# Designing a minibinder for a RiboL-PSP-HEPN domain protein

The starting design is an 80-residue helical minibinder that rests its first and fourth helices against a RiboL-PSP-HEPN domain-containing protein from Bordetella. All structures and binding outcomes here are computed predictions, with no affinity measurements behind them.

Target sequence: MVADPRSGLLDIVGQYLCTEAALLKERADVCMGLSLGKRPSYLVPALPAGATFEDIDAYFEHCRSEAELAGCLFAIAAAEARLRRDARQRCVPGRSGLDGRLALLHGNAAAFWRVPFDEQGIVDAWKAFLHTVEGASLAERSRWAGRVGQFKSVLNLRHWVAHGRYWMLPPHLATWSLTEIAKVVQDMFQALNDAADRARLPVVP

Starting design: MAWFRRHLERIAKSMPPEKAERAKELLDEVLSGGSGAEEALEELRSLISDFKPSEGNSEAFFSKENFLRHLEVYKFLYFS

The binder's Met1, Trp3 and Phe4 meet a target helix at Leu10, Asp11 and Gly14. Binder helix 4 runs along the same face, pairing Arg69 with target Glu20, and reaches a second target helix at Thr179, Ala182, Lys183 and Gln186.

Each mutant is made from and compared with the template, the best design so far. Substitutions always refer to the binder.

## Mutant 1

Q: Can Trp3Lys+Arg69Trp+Phe76Glu be regarded as beneficial for predicted engagement of the target?

A: No, it is highly detrimental, and the template stays. In the template, Trp3 lies over target Asp11 and Gly14, Arg69 forms a salt bridge with target Glu20, and Phe76 rests against target Lys183. The mutant has no reliable placement. Removing two aromatic contacts and a charge pair together may explain this.

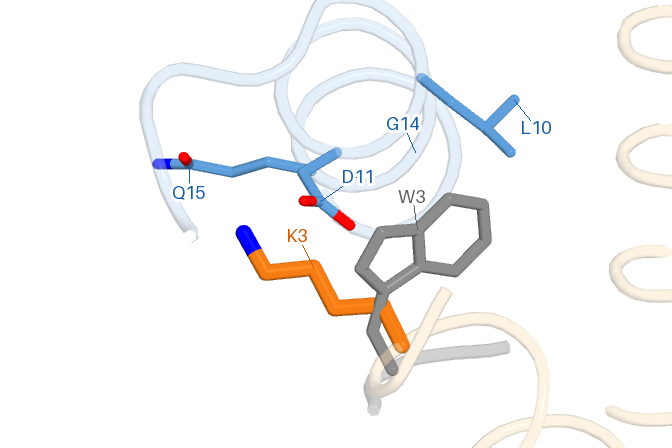
Trp3Lys overlaid on the template's pose near target Leu10, Asp11, Gly14 and Gln15, with the old side chain gray, the new one orange and target residues blue. Only one of the repeated predictions is pictured each time, with dashes for its possible hydrogen bonds; the discussion ignores those that don't recur across predictions.

## Mutant 2

Q: Is predicted binding enhanced by Met1Ile+Tyr74Asn?

A: No, it is greatly diminished, and both substitutions are dropped. Met1 and Tyr74 both touch target Leu10 in the template, while the mutant's position is uncertain. Small, polar asparagine is probably a poor cover for that leucine.

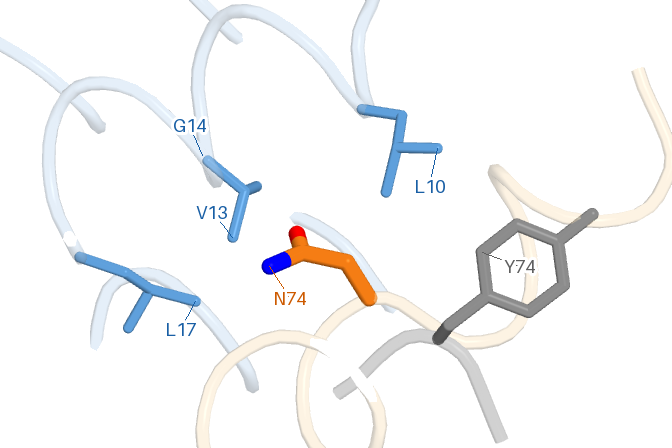
Tyr74Asn overlaid on the template's pose near target Leu10, Val13, Gly14 and Leu17.

## Mutant 3

Q: Classify Phe4Val+Phe76Glu+Leu77Glu+Ser80Ala as affinity-enhancing, affinity-reducing or neutral in the prediction.

A: Strongly affinity-reducing, so the template stands. No convincing complex emerges. In the template, Phe4 touches target Leu10, Phe76 and Leu77 lie against target Lys183, and Ser80 hydrogen-bonds to it. Glutamate might seem a natural partner for lysine, but lysine's long hydrocarbon stem may be better served by nonpolar neighbors.

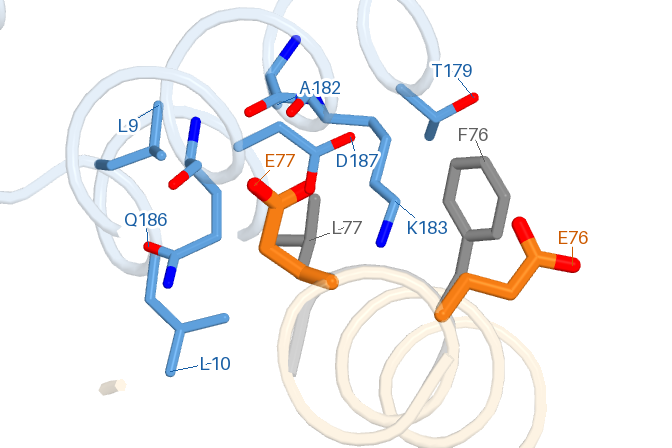
Leu77Glu and Phe76Glu overlaid on the template's pose near target Thr179, Ala182, Lys183 and Gln186.

## Mutant 4

Q: Is Tyr74Ser+Tyr78Gln predicted to bind more strongly?

A: No, it appears to bind far more weakly and is discarded. The template's Tyr74 covers target Leu10, and Tyr78 meets target Gln186. With both rings gone, the binder cannot be placed with confidence, suggesting that broad side chains matter along this edge.

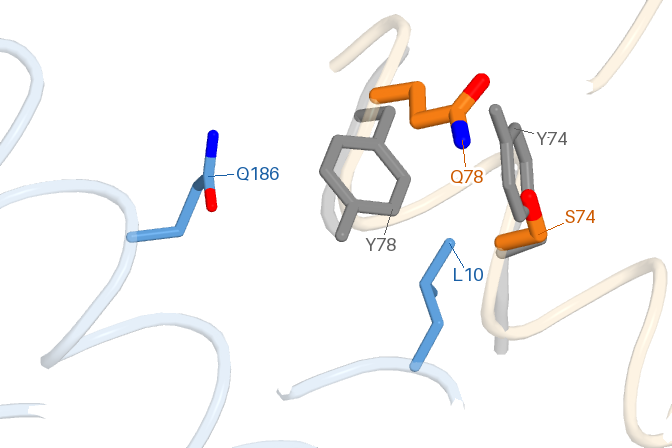
Tyr78Gln and Tyr74Ser with target Leu10 and Gln186.

## Mutant 5

Q: Does Ala2Ile+His70Phe hurt predicted binding?

A: No, it helps, and this mutant becomes the template. Ala2 had no lasting contact, whereas Ile2 makes a backbone hydrogen bond to target Asp11. His70 touched target Gly14 and Leu17, and Phe70 keeps the Gly14 contact. Glycine leaves a flat patch that may favor a nonpolar ring, though either substitution could supply the gain.

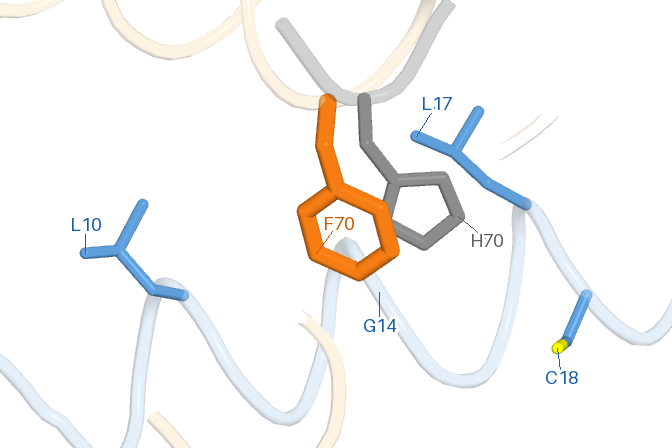
His70Phe with target Leu10, Gly14, Leu17 and Cys18.

## Mutant 6

Q: How does His7Leu+Ser54Ala+Arg69Lys+Leu77Ile stack up against the template on predicted binding?

A: Ahead of it, so all four carry forward. Leu77 touched target Ala182 and Lys183, while Ile77 reaches target Val13, Ala182 and Gln186, bridging the two helices. That fit may offset several losses: Leu7 gives up histidine's contact with target Cys18, Lys69 lacks the salt bridge to target Glu20, and Phe76 loses its backbone hydrogen bond to target Lys183. Position 54 makes no steady contact either way.

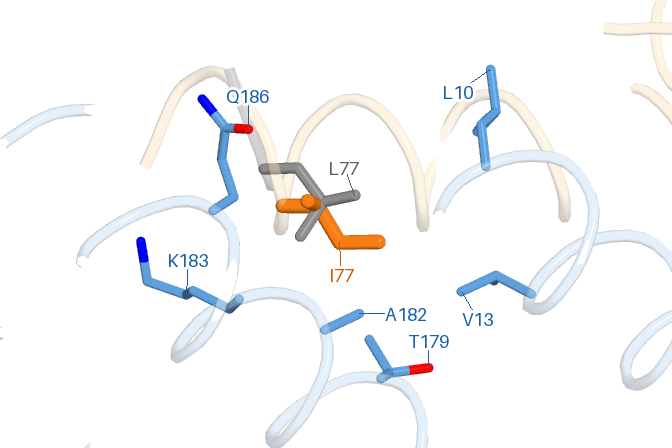
Leu77Ile with target Val13, Ala182, Lys183 and Gln186.

## Mutant 7

Q: Can Phe4Tyr+Ile77Lys be considered beneficial for predicted binding?

A: No, it is severely detrimental, and neither is kept. No dependable binding arrangement is found. Phe4Tyr adds a hydroxyl beside target Leu10, and Ile77Lys puts a charge where isoleucine met target Val13 and Ala182. Burying that charge, close to target Lys183, is a plausible cost.

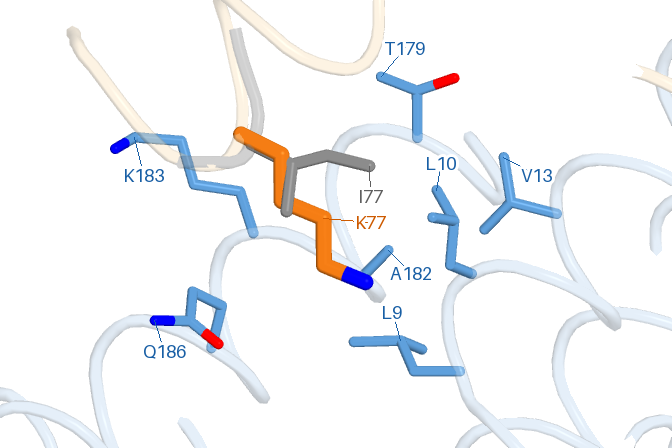
Ile77Lys overlaid on the template's pose near target Val13, Ala182, Lys183 and Gln186.

## Mutant 8

Q: Does Phe70Tyr+Ile77Tyr enhance predicted binding?

A: No, it is sharply diminished, and the template holds. The mutant's placement is unresolved. Phe70, now against target Gly14 and Leu17, gains a hydroxyl, while compact Ile77 becomes a bulky ring. Either site may be too snug for tyrosine.

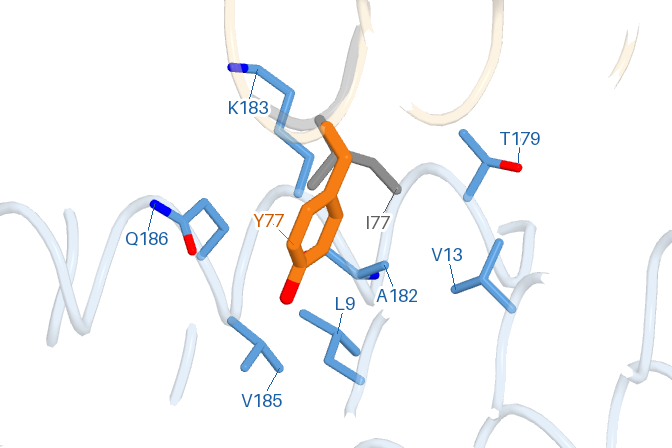
Ile77Tyr overlaid on the template's pose near target Leu9, Val13, Ala182 and Gln186.

## Mutant 9

Q: Is Phe76Tyr+Tyr78Phe expected to be affinity-enhancing, affinity-reducing or neutral?

A: Neutral, so it is not adopted. Tyr76 keeps phenylalanine's contacts with target Thr179 and Lys183 and adds a hydrogen bond to target Glu180. Phe78 keeps target Gln186 and adds target Arg6 and Leu10. The extra contacts bring no clear gain, suggesting that either ring serves at these positions.

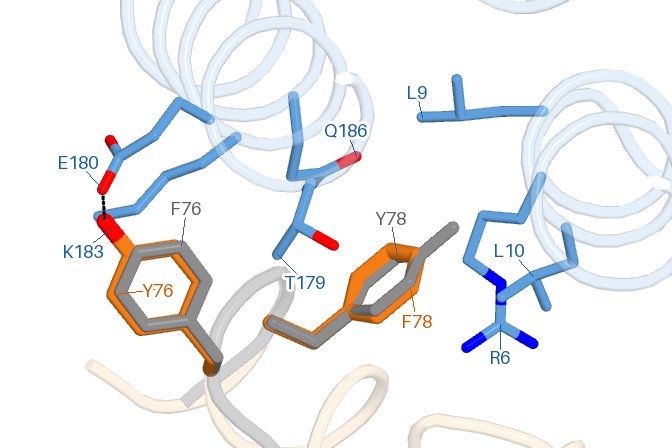
Phe76Tyr and Tyr78Phe with target Arg6, Leu10, Glu180, Lys183 and Gln186.

## Mutant 10

Q: Is Ser46Arg+Asn66Thr predicted to bind more tightly?

A: Yes, it appears to bind more tightly and becomes the template. Asn66 only grazed target Ala21, whereas Thr66 sits against target Cys18. Position 46 has no steady contact before or after. Elsewhere, Lys69 gains the salt bridge to target Glu20 and Leu7 reaches target Cys18, while Phe4 leaves target Leu10 and Ile77 leaves target Val13. A small reseating of the binder may underlie the gain.

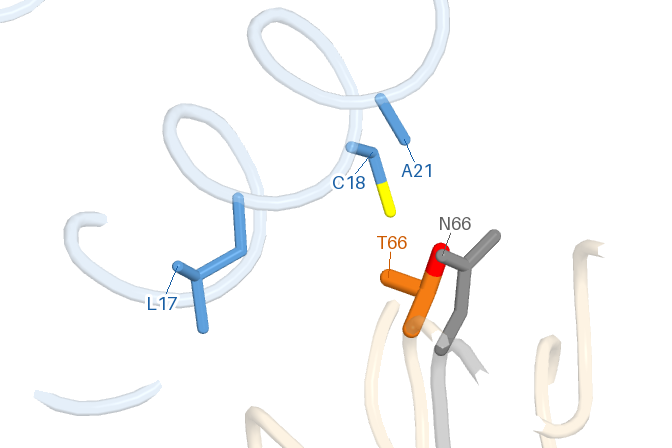
Asn66Thr with target Leu17, Cys18 and Ala21.

## Mutant 11

Q: Does Met1Ser+Trp3Met+Phe4Pro hurt computed binding?

A: No, it helps, and all three are kept. Position 1 trades contact with target Ser7 for a hydrogen bond to target Asp11. Met3 covers less than tryptophan, losing target Gln15 and Cys18, but adds a backbone hydrogen bond to the same aspartate. Pro4 touches target Leu10, which Phe4 had left. The exposed backbone NH groups at a helix's start suit a carboxylate, and proline may help shape this first turn.

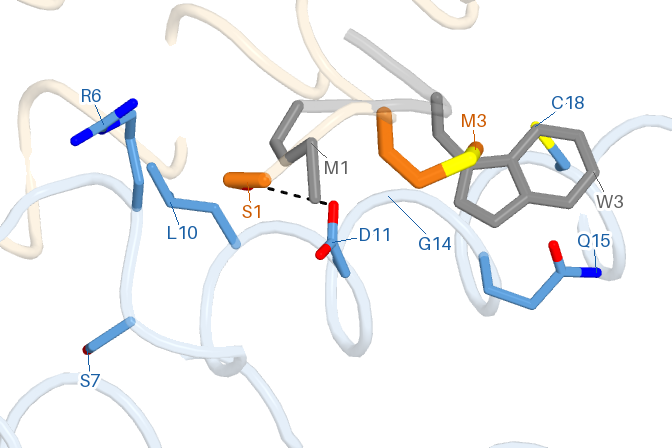
Trp3Met and Met1Ser with target Ser7, Asp11, Gly14, Gln15 and Cys18.

## Mutant 12

Q: How does Val73Ser+Tyr78Phe+Ser80Asn compare with the template on predicted binding?

A: Roughly level, so the template remains. Ser73 loses valine's contact with target Val13 but hydrogen-bonds to target Thr179, perhaps an even trade. Phe78 still touches target Leu10 and Gln186, and Asn80 preserves the backbone hydrogen bond to target Lys183.

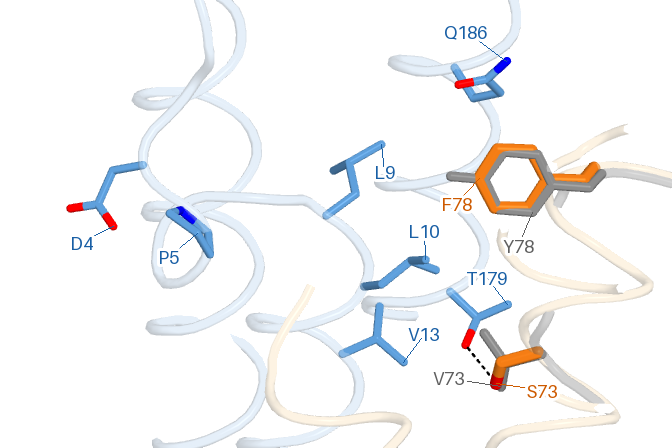
Tyr78Phe and Val73Ser with target Leu10, Val13, Thr179 and Gln186.

## Mutant 13

Q: Can Ile2Ala+Ser58Gly+Phe70Arg+Phe76Leu be regarded as beneficial in the prediction?

A: No, it is highly detrimental and is set aside. The mutant has no trustworthy placement. The template's Phe70 contacts target Leu10, Val13 and Leu17, a greasy patch likely to disfavor arginine. However, Phe76Leu also removes a ring from target Thr179 and Lys183, Ile2Ala trims a residue bonded to target Asp11, and Ser58Gly may loosen helix 4, so the cause is not isolated.

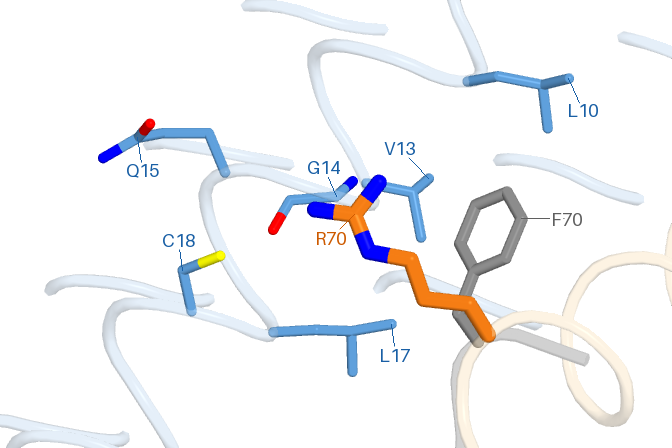
Phe70Arg with target Leu10, Val13, Gly14 and Leu17.

## Mutant 14

Q: Is modelled binding enhanced by Ile11Ala+Glu29Ile+Phe62Gly?

A: Yes, it is enhanced, and this becomes the template. Binder positions 11 and 29 make no steady target contact before or after, and Gly62 gives up phenylalanine's contact with target Lys25. Elsewhere, Ile2 gains target Pro5 and Phe70 gains target Gly14. The substituted residues' own contacts do not explain the improvement.

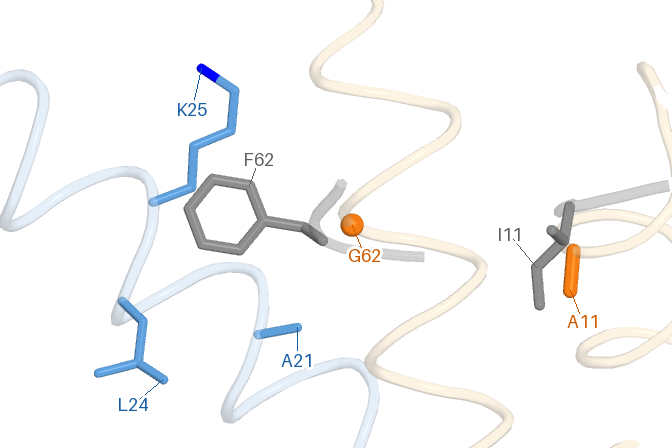
Phe62Gly and Ile11Ala with target Ala21, Leu24 and Lys25.

## Mutant 15

Q: Classify the predicted effect of Pro4Gly+Lys69Val+Tyr74Ala+Ser80Met as affinity-enhancing, affinity-reducing or neutral.

A: Strongly affinity-reducing, so none is kept. Gly4 loses proline's contact with target Leu10, and Ala74 only brushes that leucine. Val69 still touches target Leu17 but cannot pair with target Glu20. Met80 loses serine's hydrogen bonds to target Lys183. Thinner nonpolar cover and missing polar links probably add up.

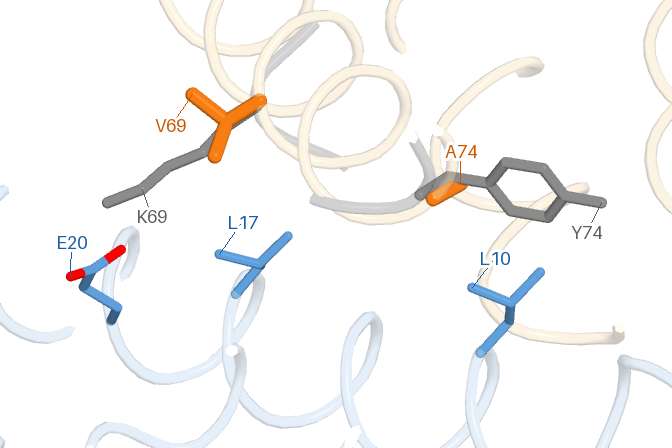
Lys69Val and Tyr74Ala with target Leu10, Leu17 and Glu20.

## The resulting design

Mutant 14 is the best overall, carrying forward the substitutions of mutants 5, 6, 10 and 11. It is predicted to bind far better than the start, with a confidently modelled interface.

Final sequence: SIMPRRLLERAAKSMPPEKAERAKELLDIVLSGGSGAEEALEELRRLISDFKPAEGNSEAFGSKETFLKFLEVYKFIYFS

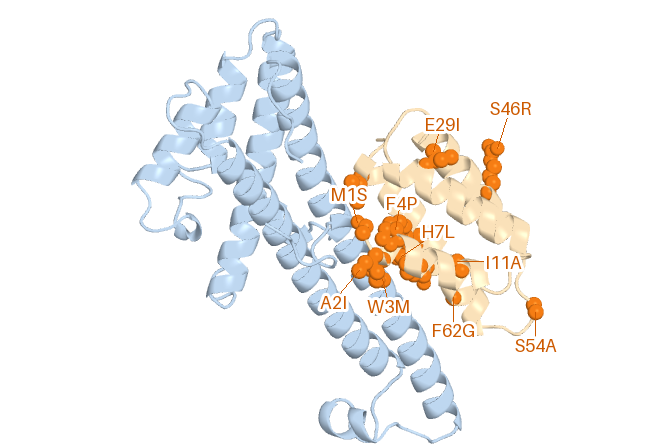
The final complex, with the target pale blue, the binder pale orange and side chains that differ from the start as orange spheres.

## What the target wants

Because substitutions came in groups, preferences at single positions are inferences. The predictions favor nonpolar cover for target Leu10, Val13, Gly14 and Leu17, centered on binder Phe70 and Tyr74 and flanked by Pro4 and Val73. Against the second target helix, they favor a compact aliphatic residue such as isoleucine at binder position 77, with phenylalanine or tyrosine at 76 and 78.

Polar links surround this core. The backbone of binder residues 2 and 3 bonds to target Asp11, a basic residue at binder position 69 pairs with target Glu20, and Ser80 or Asn80 bonds to target Lys183. Binder position 73 tolerates serine, and the large rings at 3, 4 and 62 appear dispensable.

The predictions disfavor small replacements for binder Tyr74, charge or tyrosine at 70 and 77, and losing the ring at 76. Every mutant carrying one of these is predicted to bind far more weakly than its template.